Scientist: The target is a CopG family ribbon-helix-helix protein from Brevundimonas sp. SPF441, and the site is a mostly helical surface bordered by strands and loops.

The target sequence is: MSDKTHANVAARLPQSVIAGLKAEREALGLRSVSAVVERRLQRCVANGFAAGISRQPLSGSRVDLAFKRHFVDALKEIAKDQQADLGSLIYSATADLRAPSRLEGVSTRSHLSADLSGARAA

The starting design, a 64-residue minibinder, is: MDDEEYWDEEEEKIYEMMMKIYLEAYEKSGGGNKREKIKVIILVDEIFDDYRLEKRAAKRKAAA

Backbone model:
């Protein structure tokens, strides 16, 4: 049973979004994917969902998350006012993969592809 | 090991105290619409998250 500090929420997210969130968690050193998503949602709420609210895809995988209870209560009010699913708010906050690409763009994958053994041969 | 998603009792008490103080200050200033209240909630959440991050970093440093 969820405690009075946190509430459970769920969203349907494409696998590409889930993978991006996991990479962002590692890059930022955060303790959980929930923390990544909560931070992204806080930004979206603060800017009034400037990029808009998109419907969560029916084909997405169900992801269970836990956020601070007071914030979940606030999200439910926003969802009601916007006539949107809570999961759609979560999807809208996480569908922008550009932010994690810059963090991942520290050339980690390019560095791995360049393989250090190949560079040594030069 | 113990620094995961769970809040200890001290952290829980601090969070609820901060939330109460900030929301009471908001009400005292005449209150506003739900959007302003939500911004207060986000502010408290951010301050608390920073507090926990600093506390956890100090704990890891002390354990090294």
């Amino acid at each position: 049973m969820s405690d009075k500090t946190h509430a459970n929420v769920a969203a349907r997210l494409p696998q590409s979004v889930i993978a991006g969130l996991k990479a962002e968690r590692e890059a930022l050193g955060l303790r959980s994917v929930s923390a990544v998503v909560e931070r992204r949602l806080q930004r979206c709420v603060a800017n009034g969902f400037a990029a808009g609210i998109s419907r969560q895809p029916l084909s997405g995988s169900r992801v269970d998350l836990a956020f601070k209870r007071h914030f979940v209560d606030a999200l439910k009010e926003i969802a009601k006012d916007q006539q949107a699913d809570l999961g759609s708010l979560i999807y809208s906050a996480t569908a922008d993969l550009r932010a994690p690409s810059r963090l991942e763009g520290v050339s980690t994958r390019s560095h791995l592809s360049a393989d250090l053994s190949g560079a040594r041969a030069a | 090991m113990d620094d995961e998603e769970y809040w200890d009792e001290e952290e829980e008490k601090i969070y609820e105290m901060m939330m109460k103080i900030y929301l009471e200050a908001y009400e005292k200033s005449g209150g506003g619409n739900k959007r302003e209240k939500i911004k207060v909630i986000i502010l408290v959440d951010e301050i608390f998250d920073d507090y926990r991050l600093e506390k956890r970093a100090a704990k890891r440093k002390a354990a090294a």

Colleague: Every structure and binding effect we discuss is computed, not measured. Each mutant is built on the current lead, initially the starting design.

Scientist: How do Glu12 to Ala, Glu46 to Asp and Phe48 to Val affect recognition of the target?

Colleague: Predicted recognition suffers badly. Glu12 rests against target Thr5, while Glu46 and Phe48 graze target Gln42 and Lys68. The mutant has no reliable placement, and no single mutation can be blamed.

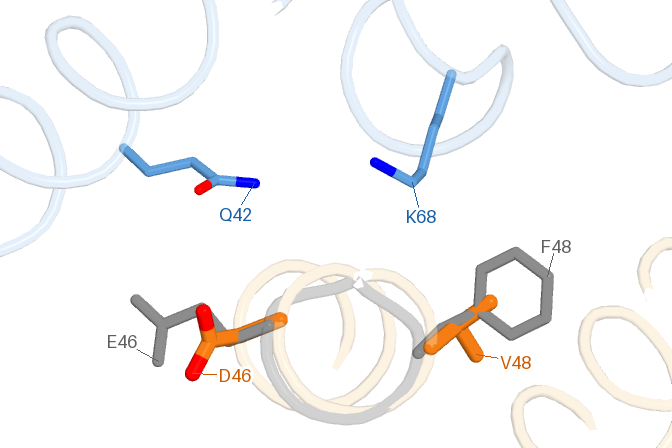
Glu46 to Asp and Phe48 to Val overlaid on the earlier pose, with old side chains gray, new ones orange, and target Gln42 and Lys68 blue. The close-ups each come from a single predicted structure, whose polar contacts are dashed; the text counts only contacts that most of the models share.

Scientist: Is Glu16 to Gln a gain or a loss?

Colleague: A predicted loss. Glu16, in the first helix, hydrogen bonds to target His70. Glutamine keeps no stable contact and the binder shifts, suggesting that the carboxylate suits this histidine better than a neutral amide.

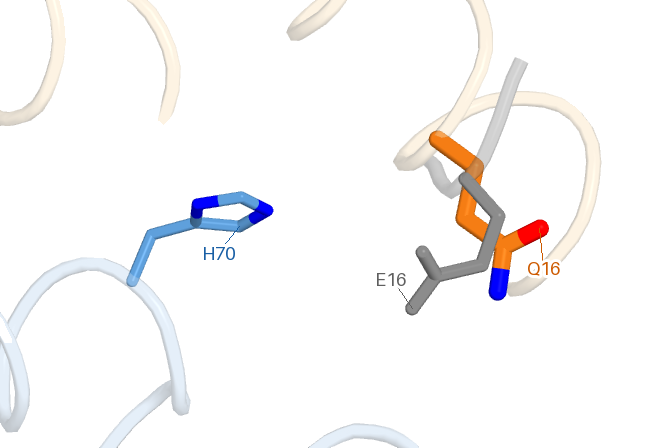
Glu16 to Gln, with target His70.

Scientist: Are Tyr6 to Lys, Met19 to Ser and Ile47 to Ala likely to strengthen binding?

Colleague: No, they are expected to weaken it greatly. Only Met19 has a lasting contact, against target His70, and the mutant's placement is uncertain. Removing three hydrophobic side chains might also disturb the binder's own packing.

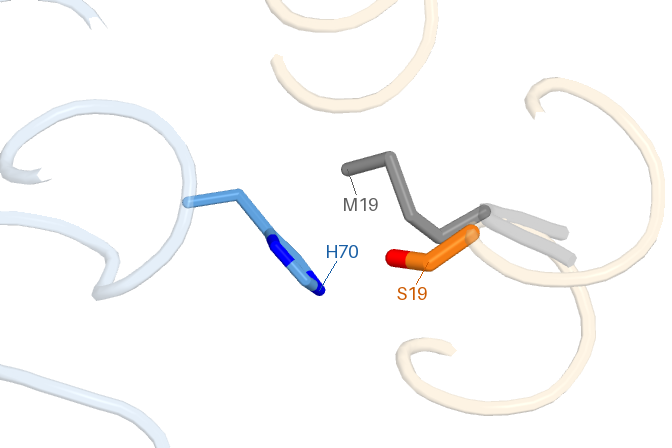
Met19 to Ser, with target His70.

Scientist: After Ile38 to Thr, Glu46 to Ile and Phe48 to His, how does the binder compare with the current lead?

Colleague: It is predicted to bind worse. Ile38 sits against target Ala74 and Ile78, whereas the smaller, polar threonine only brushes Ala74. Ile46 settles against target Gln42, but His48 has no regular partner. The binder shifts, gaining hydrogen bonds to target Arg31 and His70 while losing packing at target Thr5 and His6.

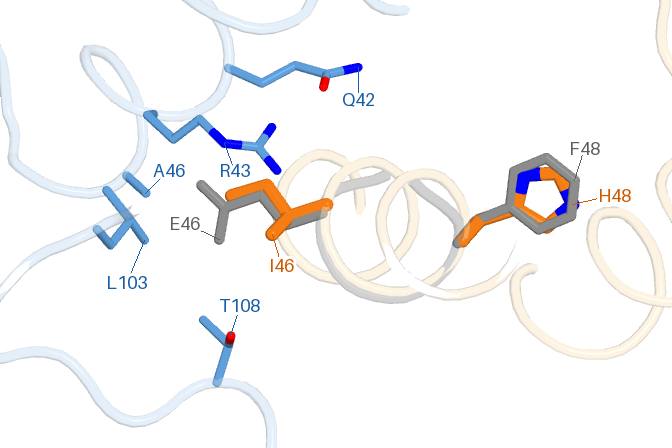
Glu46 to Ile and Phe48 to His in the new pose, with target Gln42, Arg43, Ala46, Leu103 and Thr108.

Scientist: What do Glu16 to Asp and Phe48 to Leu do to recognition?

Colleague: It suffers severely in the prediction, with no dependable pose. Aspartate keeps the charge but may be too short for the hydrogen bond to target His70. Replacing Phe48, which skims target Lys68, could contribute too.

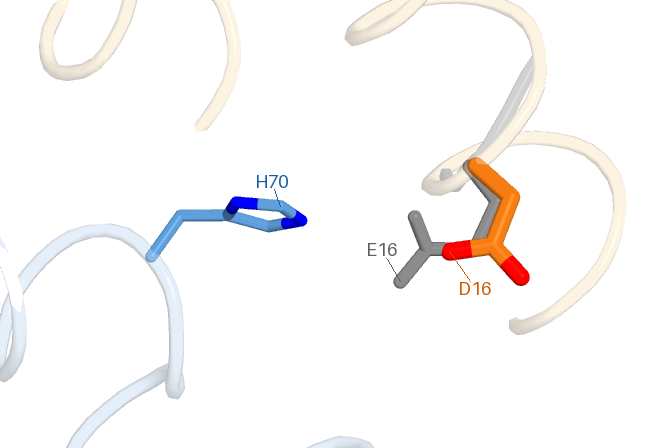
Glu16 to Asp overlaid on the earlier pose, with target His70.

Scientist: Would you call Trp7 to Ser a gain or a loss?

Colleague: Seemingly a loss, as modelled. This loop tryptophan lies against target Thr5, His6 and Lys68. Serine probably cannot replace that broad ring surface, and the binder's position becomes uncertain.

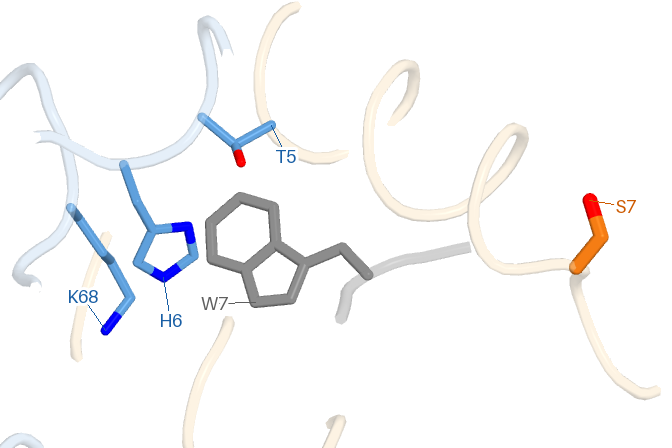
Trp7 to Ser overlaid on the earlier pose, with target Thr5, His6 and Lys68.

Scientist: Should Glu4 to Asn with Met19 to Leu strengthen binding?

Colleague: No, predicted binding is far weaker. Glu4 grazes target Arg31, and Met19 leans on target His70. With no trustworthy pose for the mutant, the contacts don't explain so large a drop.

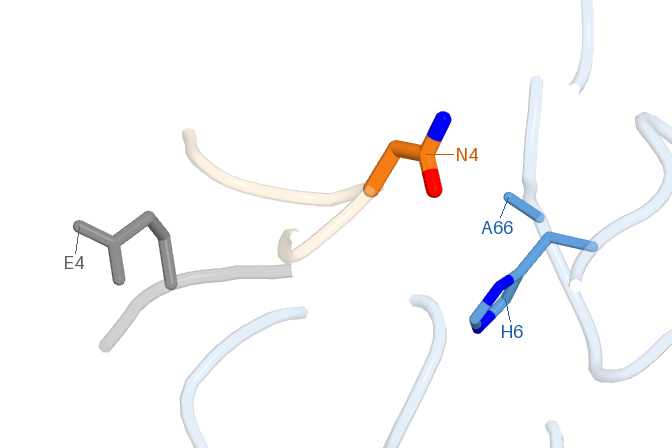
Glu4 to Asn overlaid on the earlier pose, with target His6 and Ala66.

Scientist: How does Lys39 to Arg compare with the current lead?

Colleague: It is expected to bind comparably. This second-helix lysine has no stable target contact, and arginine keeps the charge while only just reaching target Ala46. The starting design stays.

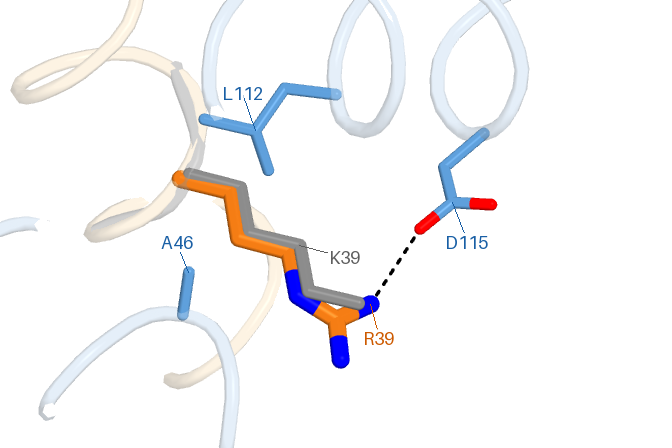
Lys39 to Arg in the new pose, with target Ala46, Leu112 and Asp115.

Scientist: Help me understand recognition after Glu5 to Gln, Asp49 to Asn and Arg52 to His.

Colleague: Computed recognition suffers greatly, and no clear pose emerges. Glu5 and Arg52 lie by target Arg31, while Asp49 forms a salt bridge with target Lys68 close to target Glu38. Losing that bridge may outweigh any relief of like-charge repulsion, though the three effects cannot be separated.

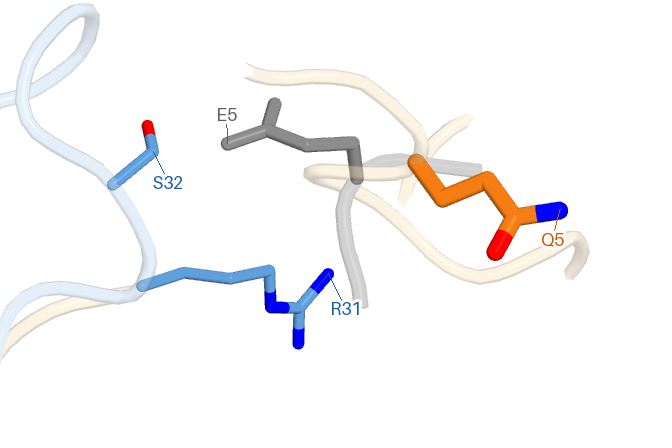
Glu5 to Gln, with target Arg31 and Ser32.

Scientist: Is Met19 to His with Phe48 to Lys a gain or a loss?

Colleague: A large predicted loss, without a settled pose. Polar side chains replace hydrophobic ones beside target His70 and Lys68, and the new lysine might repel the latter.

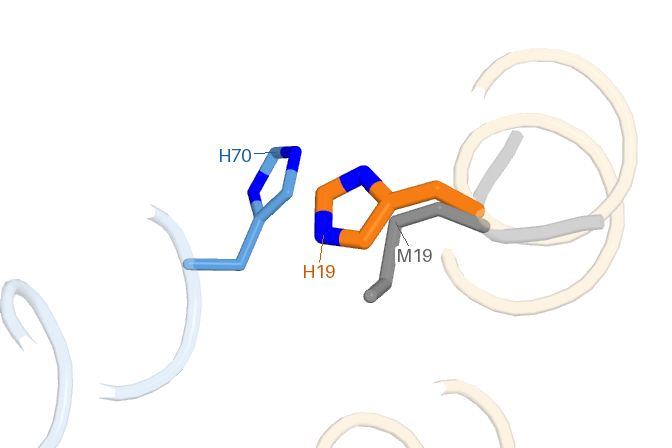
Met19 to His overlaid on the earlier pose, with target His70.

Scientist: Are Glu5 to Asn, Lys34 to Arg and Asp45 to Ile likely to tighten binding?

Colleague: No, modelled binding weakens sharply. Glu5 meets target Arg31, Lys34 brushes target Glu77, and Asp45 lies against target Lys68. Removing two acids beside positive residues may hurt, but the mutant cannot be placed reliably.

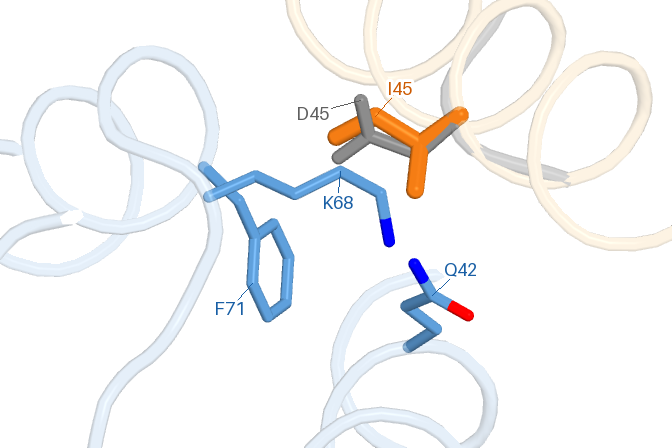
Asp45 to Ile overlaid on the earlier pose, with target Gln42, Lys68 and Phe71.

Scientist: Following Glu5 to Tyr, Trp7 to Asn and Tyr15 to Gln, how does the binder compare?

Colleague: It is predicted to bind far worse, with no convincing pose. Besides altering the contact with target Arg31, it gives up two rings that together cover target Thr5, His6, Lys68 and His70. That fits the earlier cost of replacing Trp7.

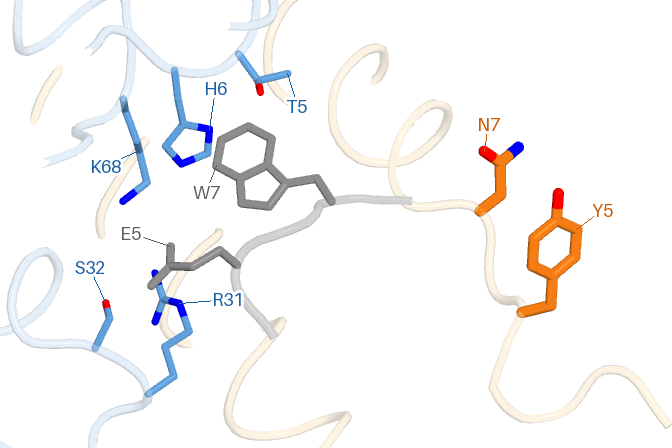
Glu5 to Tyr and Trp7 to Asn overlaid on the earlier pose, with target Thr5, His6, Arg31, Ser32 and Lys68.

Scientist: How does recognition respond to Glu5 to Gln and Tyr15 to Trp?

Colleague: It is expected to suffer heavily. Glutamine removes a charge beside target Arg31, and tryptophan may be too bulky where Tyr15 meets target Lys68 and His70. Without a reliable pose, both explanations are tentative.

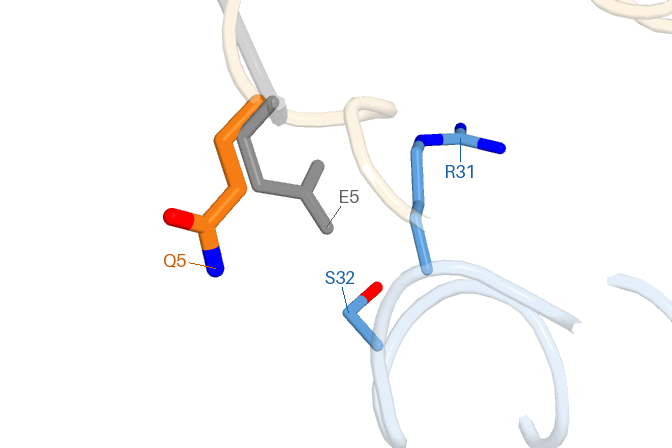
Glu5 to Gln overlaid on the earlier pose, with target Arg31 and Ser32.

Scientist: Do Ile38 to Ala, Lys39 to Arg and Glu54 to Pro make a gain or a loss?

Colleague: A predicted gain, and this becomes the current lead. The binder shifts, with Ala38 still against target Ala74 and Ile78, and its Ile41 and Ile42 now reaching Ala74 too. Previously unengaged positions join in: binder Arg39 hydrogen bonds to the backbone of target Val45 and Ala46, and Pro54 meets target Leu103. The small alanine may let the helix sit closer, but the credit belongs to the combination.

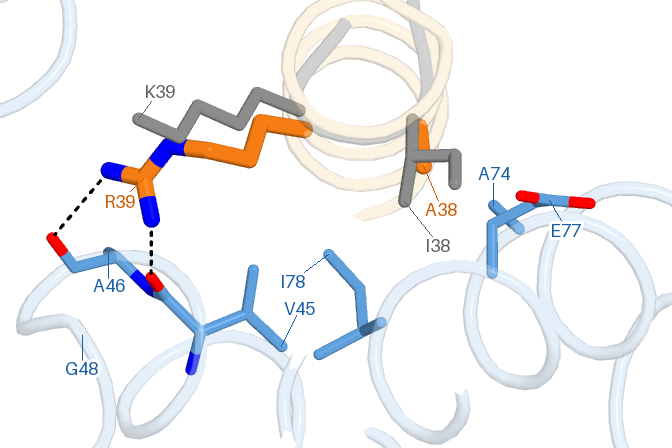
Ile38 to Ala and Lys39 to Arg in the new pose, with target Val45, Ala46, Gly48, Ala74, Glu77 and Ile78.

Scientist: Is Met19 to Ser with Leu53 to Arg likely to strengthen binding?

Colleague: No, computed binding is much weaker. Leu53 nestles against target Leu30, Arg39 and Leu103, whereas arginine brings a positive charge near the target's Arg39, probably trading packing for repulsion. Ser19 loses the contact with target His70, and the binder shifts.

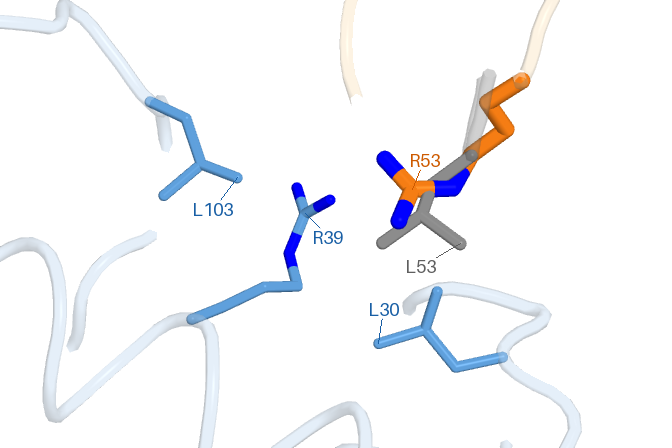
Leu53 to Arg, with target Leu30, Arg39 and Leu103.

Scientist: After binder Arg39 to Met, how does it compare with the current lead?

Colleague: Predicted binding is worse. Methionine touches target Ala46 but cannot donate arginine's hydrogen bonds to the target backbone. The binder moves and Ala38 leaves target Ala74 and Ile78, so arginine may help hold this lead in position.

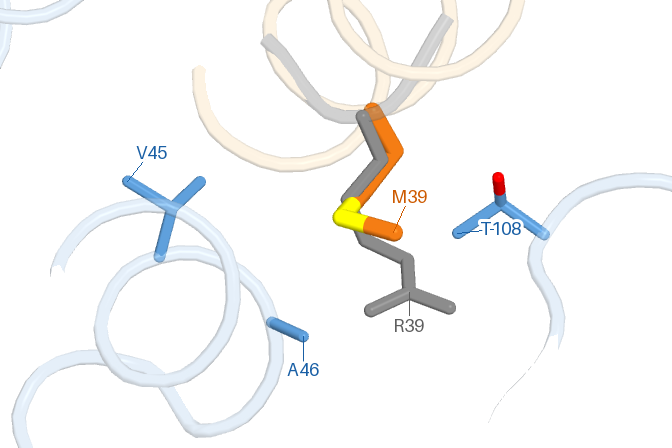
Arg39 to Met in the new pose, with target Val45, Ala46 and Thr108.

Scientist: What is the effect of Arg35 to Ile on recognition?

Colleague: It looks essentially the same in the prediction. Isoleucine gives up a salt bridge with target Asp81 but lies against both that residue and target Glu77, apparently an even trade. The current lead stays.

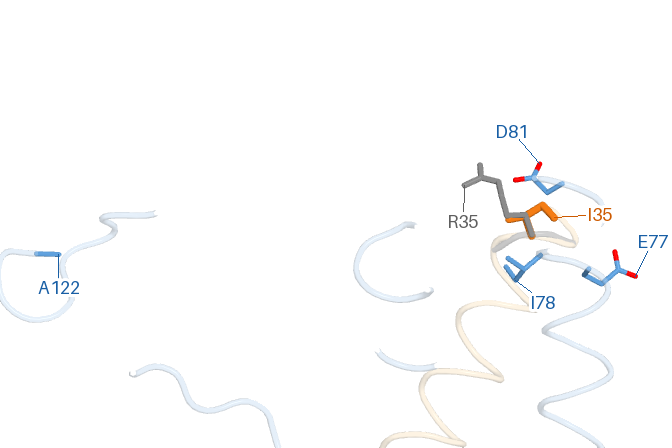
Arg35 to Ile, with target Glu77, Ile78, Asp81 and Ala122.

Scientist: And Met19 to Ser together with Arg35 to Ile: gain or loss?

Colleague: A modelled gain, and both are carried forward. Ile35 again meets target Glu77 and Asp81, while Ser19 releases target His70. The binder shifts, losing contacts at target Thr5, while its Asp2 forms a salt bridge with target Arg31 and its Asp3 and Glu4 reach target Ser32 and Leu30. Since Ile35 alone is neutral, serine seems to help in this setting, perhaps by permitting that shift. Its earlier poor results may reflect the accompanying mutations.

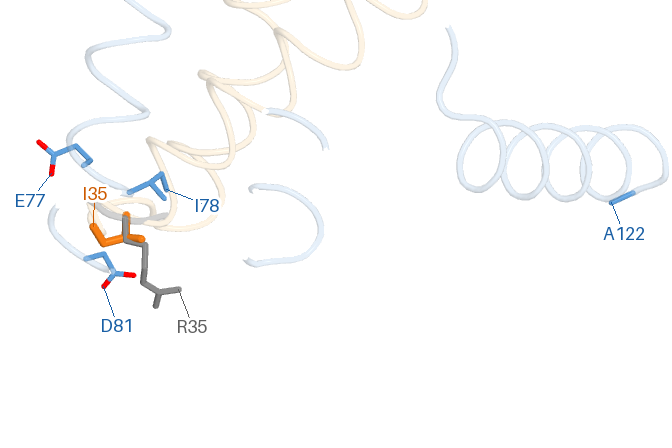
Arg35 to Ile, with target Glu77, Ile78, Asp81 and Ala122.

Scientist: Is Tyr15 to His likely to strengthen binding?

Colleague: Yes, that is the prediction, and the mutation is kept. Tyr15 both touches and hydrogen bonds to target His70, while histidine retains only the packing. A smaller ring may fit better, though the contacts alone don't explain the gain.

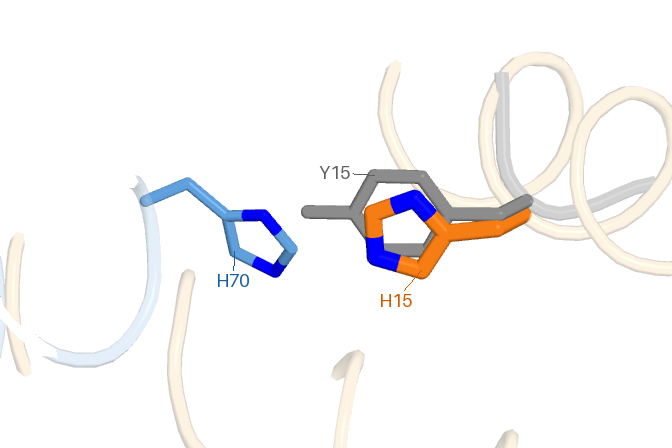
Tyr15 to His, with target His70.

Scientist: Which design is best overall?

Colleague: That last mutant, predicted to bind far better than the start, with a confidently modelled interface. It carries Tyr15 to His, Met19 to Ser, Arg35 to Ile, Ile38 to Ala, Lys39 to Arg and Glu54 to Pro.

Its sequence is: MDDEEYWDEEEEKIHEMMSKIYLEAYEKSGGGNKIEKARVIILVDEIFDDYRLPKRAAKRKAAA

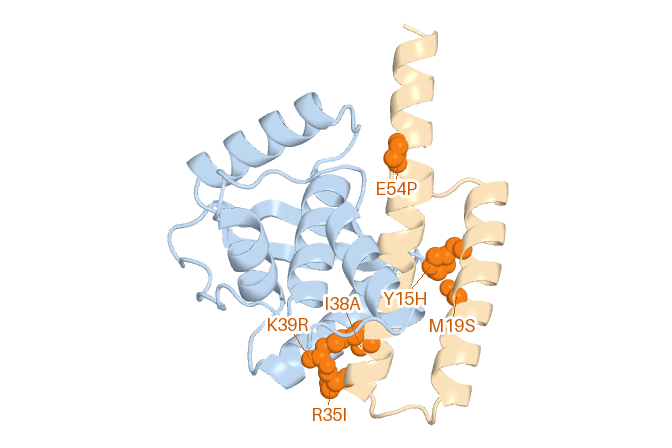
The final complex, with the target pale blue, the binder pale orange and side chains that differ from the start as orange spheres.

Scientist: So what does this target want from a binder?

Colleague: The predictions favor a second helix with a nonpolar face: Ala38, Ile41 and Ile42 around target Ala74, and Leu53 and Pro54 against target Leu103. They prefer arginine to methionine at binder position 39, which in the final pose pairs with target Asp81. Acids supply polar contacts, with Asp45 meeting target His70, Asp49 target Gln42, and Asp50 target Arg39.

Elsewhere, they favor an acidic opening loop near target Arg31, Glu12 opposite target Lys68, and two rings by target His70, a large one at binder position 7 and a compact one at 15. Keep Glu16, and pair Ser19 with Ile35. They discourage shrinking Trp7 and, less certainly because those mutations come in groups, putting a positive charge at position 53 or stripping acids from the interface.